Antibody Fv variants against the HicA toxin

HicA is the toxin of a bacterial toxin-antitoxin system. The site addressed here was an acidic surface of helix, strand and loop, with hydrophobic side chains among the charges.

Target sequence: MSARKHRHTLETIFAHPVSTNLDWKAVEHLVEYLGFEIEITKNNHAKIKAEDGSEVVVILPHHGSAIQSKDEVMKLRHFLEAQGIAPDSFEK

Starting Fv: VH: QVQLVQSGAEVKKPGASVKVSCKASGYTFTNHAIHWVRQAPGQGLEWMGYIYLSNGYTKYNEKFRGKATMTSDTSASTAYMELSSLRSDDTAVYYCARKRFIGSPPAYWGQGTTVTVSS VL: DIVMTQSPSTLSASVGDRVTITCKASQDIYDILAWYQQKPGKAPKLLISDADDLESGVPSRFSGSGSGTEFTLTISSLQPDDFATYFCQQNKPKSLTFGQGTKLEIK

Backbone model:
Amino acid sequence: MSARKHRHTLETIFAHPVSTNLDWKAVEHLVEYLGFEIEITKNNHAKIKAEDGSEVVVILPHHGSAIQSKDEVMKLRHFLEAQGIAPDSFEK
Amino acid sequence: QVQLVQSGAEVKKPGASVKVSCKASGYTFTNHAIHWVRQAPGQGLEWMGYIYLSNGYTKYNEKFRGKATMTSDTSASTAYMELSSLRSDDTAVYYCARKRFIGSPPAYWGQGTTVTVSS
Amino acid sequence: DIVMTQSPSTLSASVGDRVTITCKASQDIYDILAWYQQKPGKAPKLLISDADDLESGVPSRFSGSGSGTEFTLTISSLQPDDFATYFCQQNKPKSLTFGQGTKLEIK
């Protein structure tokens, strides 16, 4: 159950063309599932930290539930790539 | 295949320190964290924190900050945990553990190291 | 801090019985919950990840369910090898916490 949902979220993050409708709740669930820490600041920034101490900051929308910025989706994609994460990471 | 082998049992007096080792072995292409978990006699499991072997990055359960110090020797694939200013309530079995893959809970466990603190 | 509360603390049962162990989280942990079995003098053994995903080599009589704050471990027909202590563990990244354990004893 969880693996299929998380694969879908990853497919959205890695989509071509770059998605402008990436659901933050789905990303938040995925990121915590992968073992990454999230800290959300009062300015609606999400700091995501891996177990190796590396991190990325993603700017969240002030309105709505979706990340619409192409640049923010790409920052998240690059962070996941650096951690060895791809859409097929949950094939069992 | 992943194996975690811990150092042997220790008996210490109050006020002393102890350093437990956890040697990781196996064939893997990804780096990983080593988690430390303690279990006092007849009690449950308590997470202490982790250290990422390749770069020494640490995260502590705040309860154990100042009590435990986690270090690593990357060339030996070995994690260490030092407990300072030992008290009788530090008597426990100390486990190291590792995740199978990213997103999993800890799946590979060391055999445990019994630390006994008695006067 | 996420507190995990197991019930019951001790469960007496006979071979062949169906048993259920419950774990409650103090806040939403989605499905990021594991179950472990531990026998005296041994390290914990991972049985179930993600609330309901059975680990390879674990007998199919073990099953897990739940999401959010309430989770169950079920053993459909107890075998002699199943008498042990069981722990749930939440695996959200800020800290890992275990339930206090449930000791499953032979009646």

Numbering ran sequentially along each chain. Every structure and binding outcome came from computation, and none was measured.

In the starting model, the heavy chain surrounded target Glu51 and Asp52, while the light chain lay against target His29, Glu32 and Tyr33. Each trial was built on and compared with the template, the best design up to that point.

In trial 1, heavy p.Ala33Gly/p.Ile102Leu with light p.Ile32Leu/p.Lys92Phe showed greatly reduced predicted binding. In the template, light Lys92 formed a salt bridge with target Glu32, which phenylalanine cannot do, and the other mutated residues supplied packing. The variant could not be placed reliably, so no single mutation could be blamed.

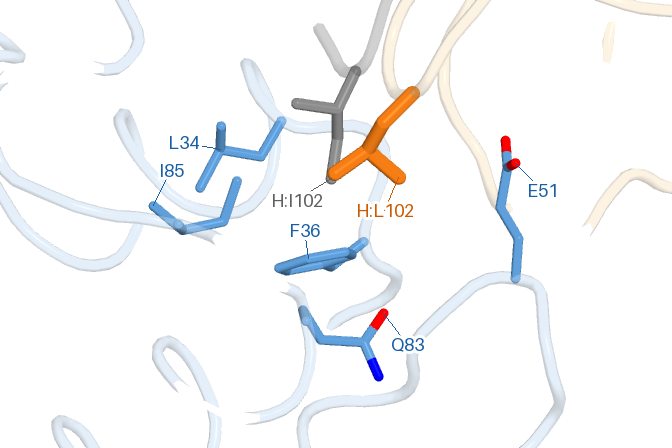
Heavy p.Ile102Leu near target Phe36 and Ile85, with the old side chain gray, the new one orange and target residues blue. Throughout, dashed lines are the polar contacts of just the one model drawn; only those that persist from model to model count as bonds in the text.

In trial 2, light p.Lys94Pro was predicted to gain affinity. The CDR-L3 lysine had only grazed target Glu37, whereas proline packed against it and may have stiffened the loop. Light Tyr30 gained packing and a hydrogen bond with target Glu32, although hydrogen bonds from heavy His35 to target Glu51 and light Asp31 to target His29 were lost. This variant became the template.

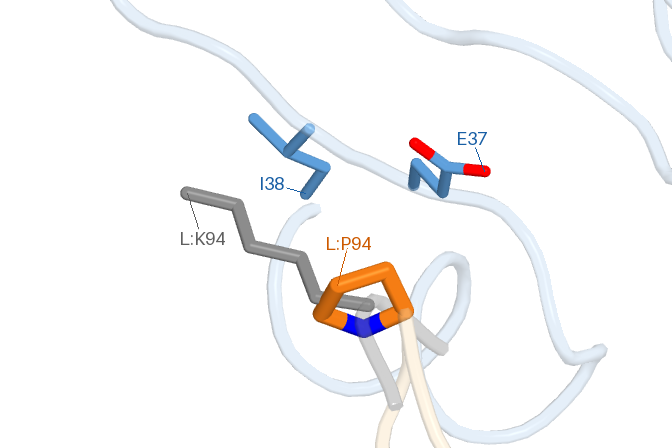
Light p.Lys94Pro beside target Glu37 and Ile38.

In trial 3, heavy p.Phe101Arg with light p.Pro93Gly improved modelled binding. In CDR-H3, a phenylalanine without a stable contact gave way to an arginine that hydrogen-bonded to target Tyr33 and rested on target Phe90. Light position 93 traded packing around target Gly35 for a backbone-to-backbone hydrogen bond with target Glu32, plausibly helped by glycine's flexibility and free amide hydrogen. Either mutation could have driven the gain, and both were carried forward.

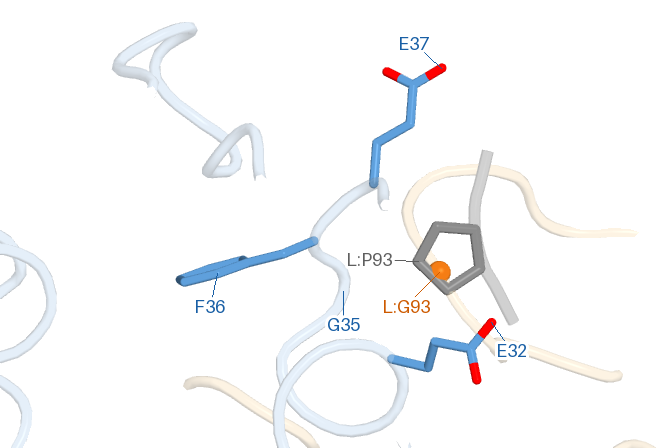
Light p.Pro93Gly with target Glu32, Gly35, Phe36 and Glu37.

In trial 4, heavy p.Tyr50Phe/p.Leu53Pro/p.Ile102Leu with light p.Asn91Gly appeared beneficial to predicted binding. Heavy Phe50 still packed against target Glu51, without tyrosine's hydrogen bond. Heavy Leu102 kept the hydrophobic contacts with target Phe36 and Ile85 and exchanged target Leu34 for Glu51. Heavy Tyr57 spread onto target Lys49 and Glu51, and the heavy Gly103 backbone bonded to target Tyr33. Heavy Pro53 and light Gly91 made little or no contact, so any contribution was probably through loop shape. The whole set entered the template.

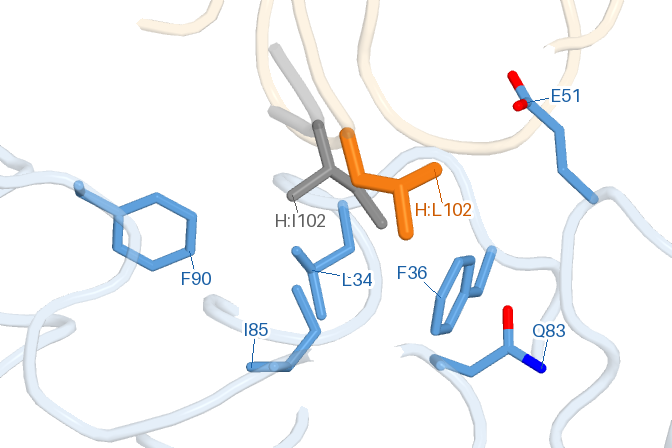
Heavy p.Ile102Leu among target Leu34, Phe36, Glu51 and Ile85.

Carrying heavy p.Lys59Pro/p.Arg101Thr and light p.Tyr30Leu/p.Gly93Leu, the trial 5 binder was predicted to bind far worse than the template. Heavy Pro59 lost the salt bridge to target Glu37, and the short Thr101 reached neither target Tyr33 nor Phe90. Both light mutations removed hydrogen bonds to target Glu32. Stripping polar partners from so acidic a site probably explained the drop.

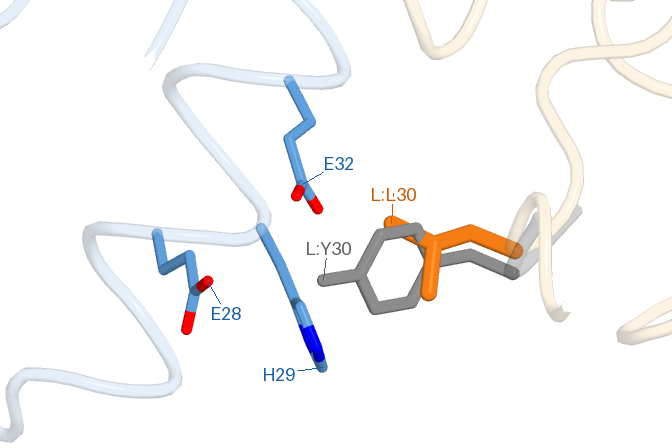
Light p.Tyr30Leu near target Glu28, His29 and Glu32.

In trial 6, the computed effect of heavy p.Phe50Asn/p.Lys59Glu with light p.Asp53Pro/p.Gly93His was to reduce binding sharply. Heavy Glu59 found a salt bridge with target Lys49 but put a negative charge beside target Glu37, where repulsion was likely. Heavy Asn50 scarcely reached target Glu51, light His93 lost the backbone bond to target Glu32, and heavy Arg101 disengaged. Light Asp53 had made only marginal contact.

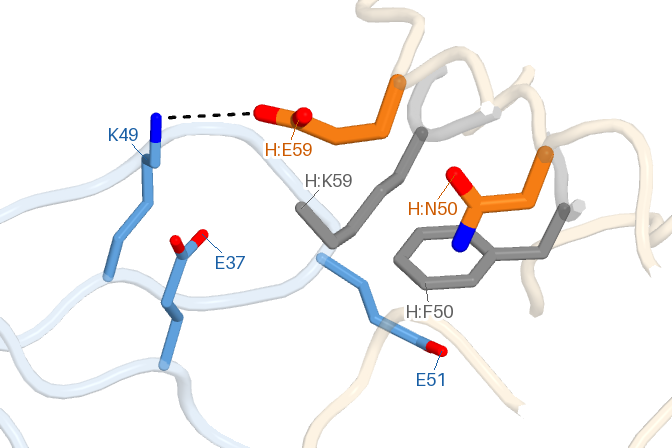
Heavy p.Phe50Asn/p.Lys59Glu with target Glu37, Lys49 and Glu51.

In trial 7, heavy p.Arg101Tyr with light p.Tyr30Ile/p.Gly91Asn/p.Lys92Phe showed much weaker predicted binding. Heavy Tyr101 reproduced none of arginine's contacts, suggesting that bulk alone was insufficient. Light Ile30 stayed on target His29 but lost target Glu32, having no hydroxyl to offer it. Contacts at light positions 91 and 92 changed little.

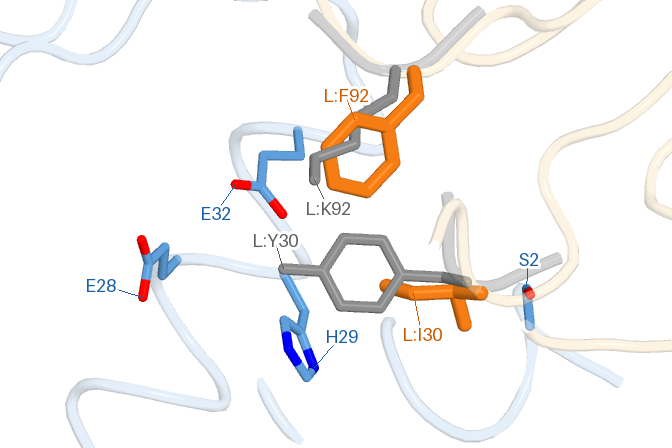
Light p.Tyr30Ile/p.Lys92Phe near target His29 and Glu32.

In trial 8, heavy p.Ala33Lys/p.Tyr52Arg/p.Asn55His/p.Tyr57Leu was expected to lose affinity. The binder shifted, and although heavy Arg52 formed a salt bridge with target Glu51, heavy Lys99 lost its own and heavy Lys33 hardly engaged. Heavy His55 dropped the bond to the target Asp52 backbone, and heavy Leu57 covered only that aspartate. Extra positive charge apparently did not compensate for the lost fit.

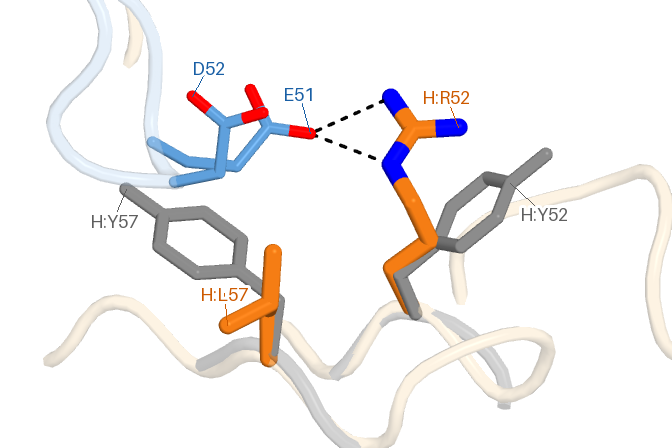
Heavy p.Tyr52Arg/p.Tyr57Leu at target Glu51 and Asp52, with the old binder laid onto the new pose.

In trial 9, heavy p.Tyr52Trp/p.Asn55Tyr with light p.Tyr30Pro/p.Gly93Leu severely compromised modelled binding. No dependable complex emerged, leaving the cause uncertain. Larger rings may have crowded target Glu51 and Asp52, while both light mutations replaced hydrogen-bonding partners of target Glu32.

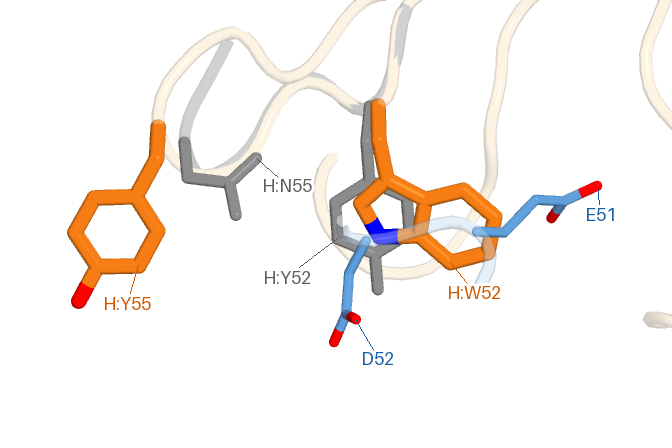
Heavy p.Tyr52Trp/p.Asn55Tyr near target Glu51 and Asp52, overlaid on the template's pose.

In trial 10, heavy p.Tyr57Phe/p.Gly103Asn with light p.Asp50Asn/p.Asp52Ile appeared highly detrimental to predicted binding. Heavy Phe57 and light Asn50 preserved their predecessors' contacts, and light position 52 remained disengaged. Heavy Asn103 lay against target Tyr33 and Phe90 but lost glycine's backbone bond, while heavy Arg101 lost both those partners. Asparagine may have displaced the arginine, though it was not tested alone.

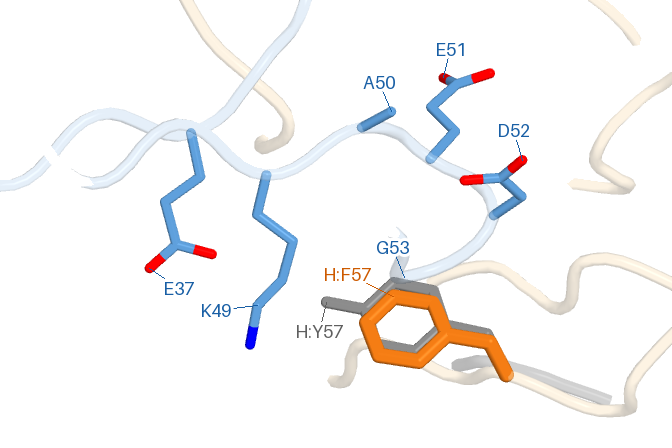
Heavy p.Tyr57Phe against target Lys49, Glu51, Asp52 and Gly53.

Carrying heavy p.Phe50Asn/p.Asn55Tyr, the trial 11 binder was computed to bind far worse than the template. The small, polar Asn50 again gave up most of the packing against target Glu51. Heavy Tyr55 leaned on target Asp52 but no longer hydrogen-bonded to its backbone. Either loss could have loosened the hold of CDR-H2 on this loop.

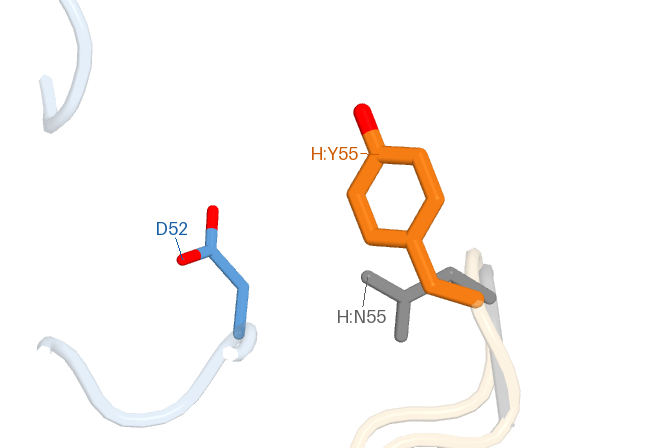
Heavy p.Asn55Tyr beside target Asp52.

In trial 12, heavy p.Phe50Leu/p.Asn55Arg did essentially nothing to predicted binding. Leucine maintained the packing against target Glu51, and arginine kept the bond to the target Asp52 backbone while adding packing. Light Asp53 also gained a salt bridge with target Lys92. Set beside trial 11, this suggested that the interactions mattered more than the exact residues supplying them. The template was unchanged.

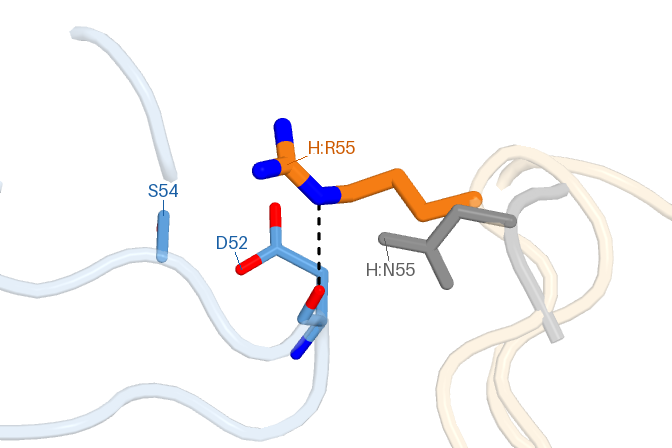
Heavy p.Asn55Arg beside target Asp52 and Ser54.

In trial 13, light p.Tyr30Ile/p.Lys92Tyr showed reduced binding in the model. Light Ile30 again kept target His29 but lost its packing and hydrogen bond with target Glu32. Light Tyr92 still touched that glutamate, without lysine's complementary charge. New hydrogen bonds from light Asp31 and Gly93 apparently fell short of making up the difference.

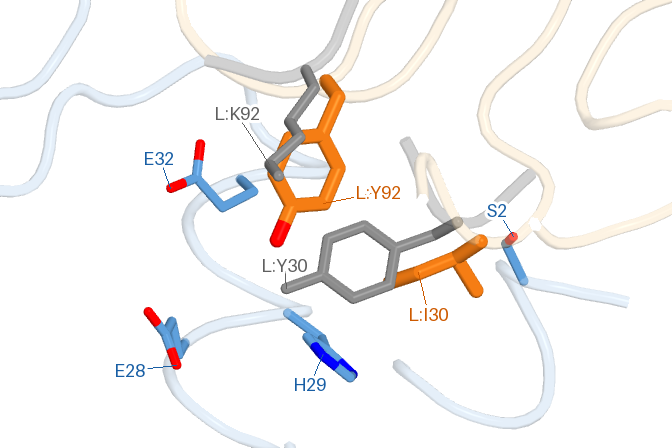
Light p.Tyr30Ile/p.Lys92Tyr with target Ser2, His29 and Glu32.

In trial 14, heavy p.Tyr52Lys/p.Asn55Val/p.Tyr57Gln with light p.Asp31Leu was predicted to lose much of its affinity. The variant's position was too uncertain to assign contacts. The mutations removed rings that had covered target Glu51 and Asp52, along with hydrogen-bonding partners of target Asp52 and Ser2, which may have left too little to anchor it.

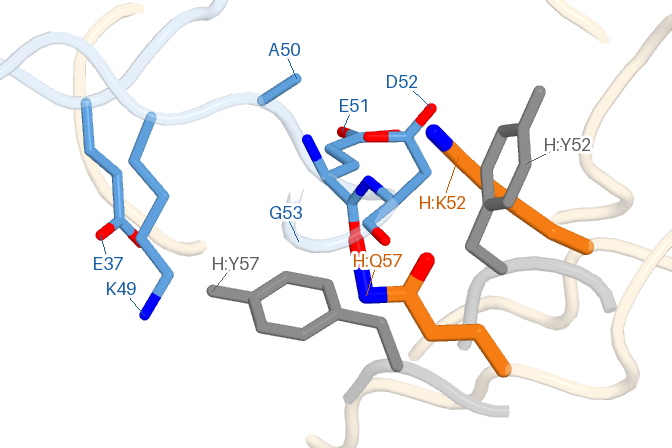
Heavy p.Tyr52Lys/p.Tyr57Gln near target Lys49, Glu51 and Asp52.

In trial 15, heavy p.Asn55Ser/p.Pro106Leu with light p.Tyr30Ile/p.Lys92Tyr badly compromised predicted binding, and no reliable pose was found. The light pair had cost less in trial 13, implicating the added heavy mutations. Serine may have been too short to reach target Asp52, or heavy Pro106, which had no lasting target contact, may have supported CDR-H3.

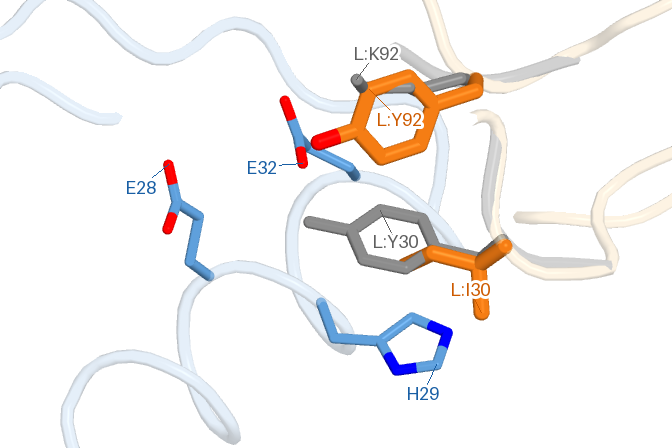
Light p.Tyr30Ile/p.Lys92Tyr near target His29 and Glu32, overlaid on the template's pose.

In trial 16, heavy p.Arg101Phe with light p.Lys92Thr appeared detrimental to computed binding. Heavy Phe101 merely brushed target Tyr33 and lost target Phe90, consistent with a preference for arginine's reach and hydrogen-bond donors. Light Thr92 still packed against target Glu32, but light Tyr30 lost its hydrogen bond there, so either mutation could have contributed.

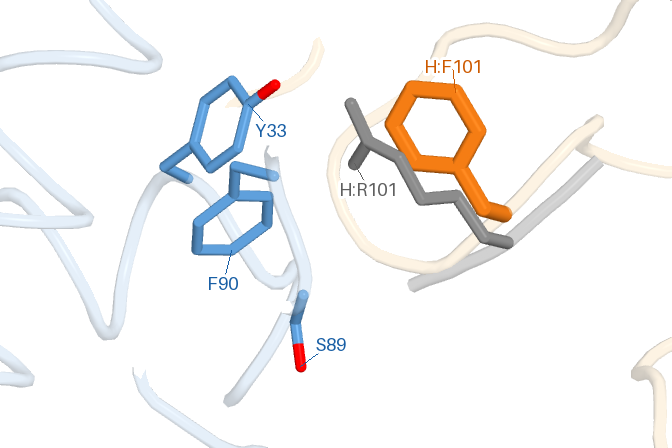
Heavy p.Arg101Phe near target Tyr33, Ser89 and Phe90.

Carrying light p.Asp31Gln/p.Ile32Leu, the trial 17 binder was predicted to bind worse than the template. Light Gln31 lost the hydrogen bond to target Ser2. Light Leu32 stayed against target Tyr33, but light Asp50 lost its packing and hydrogen bond there, suggesting that modest changes in CDR-L1 could disturb neighbouring CDR-L2.

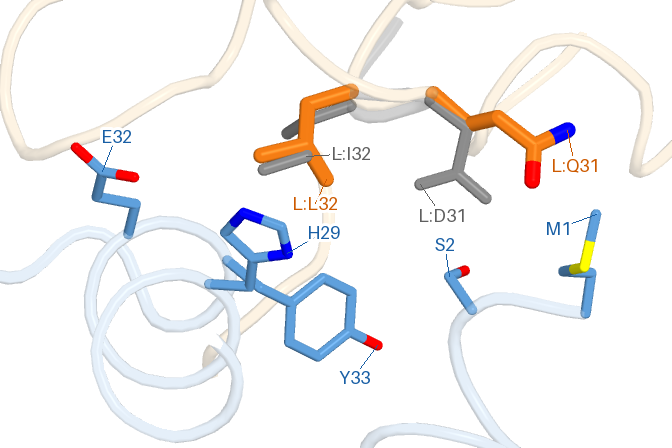
Light p.Asp31Gln/p.Ile32Leu with target Met1, Ser2 and Tyr33.

The best design overall came from trial 4 and had a confidently modelled interface. It carried heavy p.Tyr50Phe/p.Leu53Pro/p.Phe101Arg/p.Ile102Leu and light p.Asn91Gly/p.Pro93Gly/p.Lys94Pro, and its predicted binding was far better than that of the start.

Final Fv: VH: QVQLVQSGAEVKKPGASVKVSCKASGYTFTNHAIHWVRQAPGQGLEWMGFIYPSNGYTKYNEKFRGKATMTSDTSASTAYMELSSLRSDDTAVYYCARKRRLGSPPAYWGQGTTVTVSS VL: DIVMTQSPSTLSASVGDRVTITCKASQDIYDILAWYQQKPGKAPKLLISDADDLESGVPSRFSGSGSGTEFTLTISSLQPDDFATYFCQQGKGPSLTFGQGTKLEIK

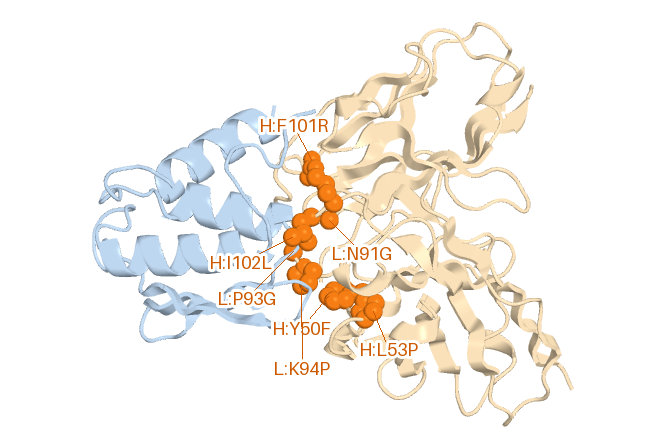
The final complex, with the target pale blue, the binder pale orange and side chains differing from the start as orange spheres.

Around target Glu51 and Asp52, the predictions favored aromatic rings at heavy positions 52 and 57, a hydrophobic phenylalanine or leucine at heavy 50, and a hydrogen-bond donor such as asparagine or arginine at heavy 55. Heavy Lys59 and Lys99 supplied countercharges for target Glu37 and Glu51, while heavy Leu102 covered target Phe36 and Ile85.

Target Tyr33 was best served by heavy Arg101 and Gly103 with light Ile32 and Asp50, and target Glu32 by light Tyr30, Lys92 and Gly93. Light Asp31 bonded to target Ser2, and light Pro94, against target Glu37, was the only gain isolated to one mutation. Although mostly drawn from combined mutations, the predictions argued against acid beside target Glu37, larger residues at heavy 103 or light 93, asparagine at heavy 50, and giving up the hydrogen bonds of light Tyr30 or heavy Arg101.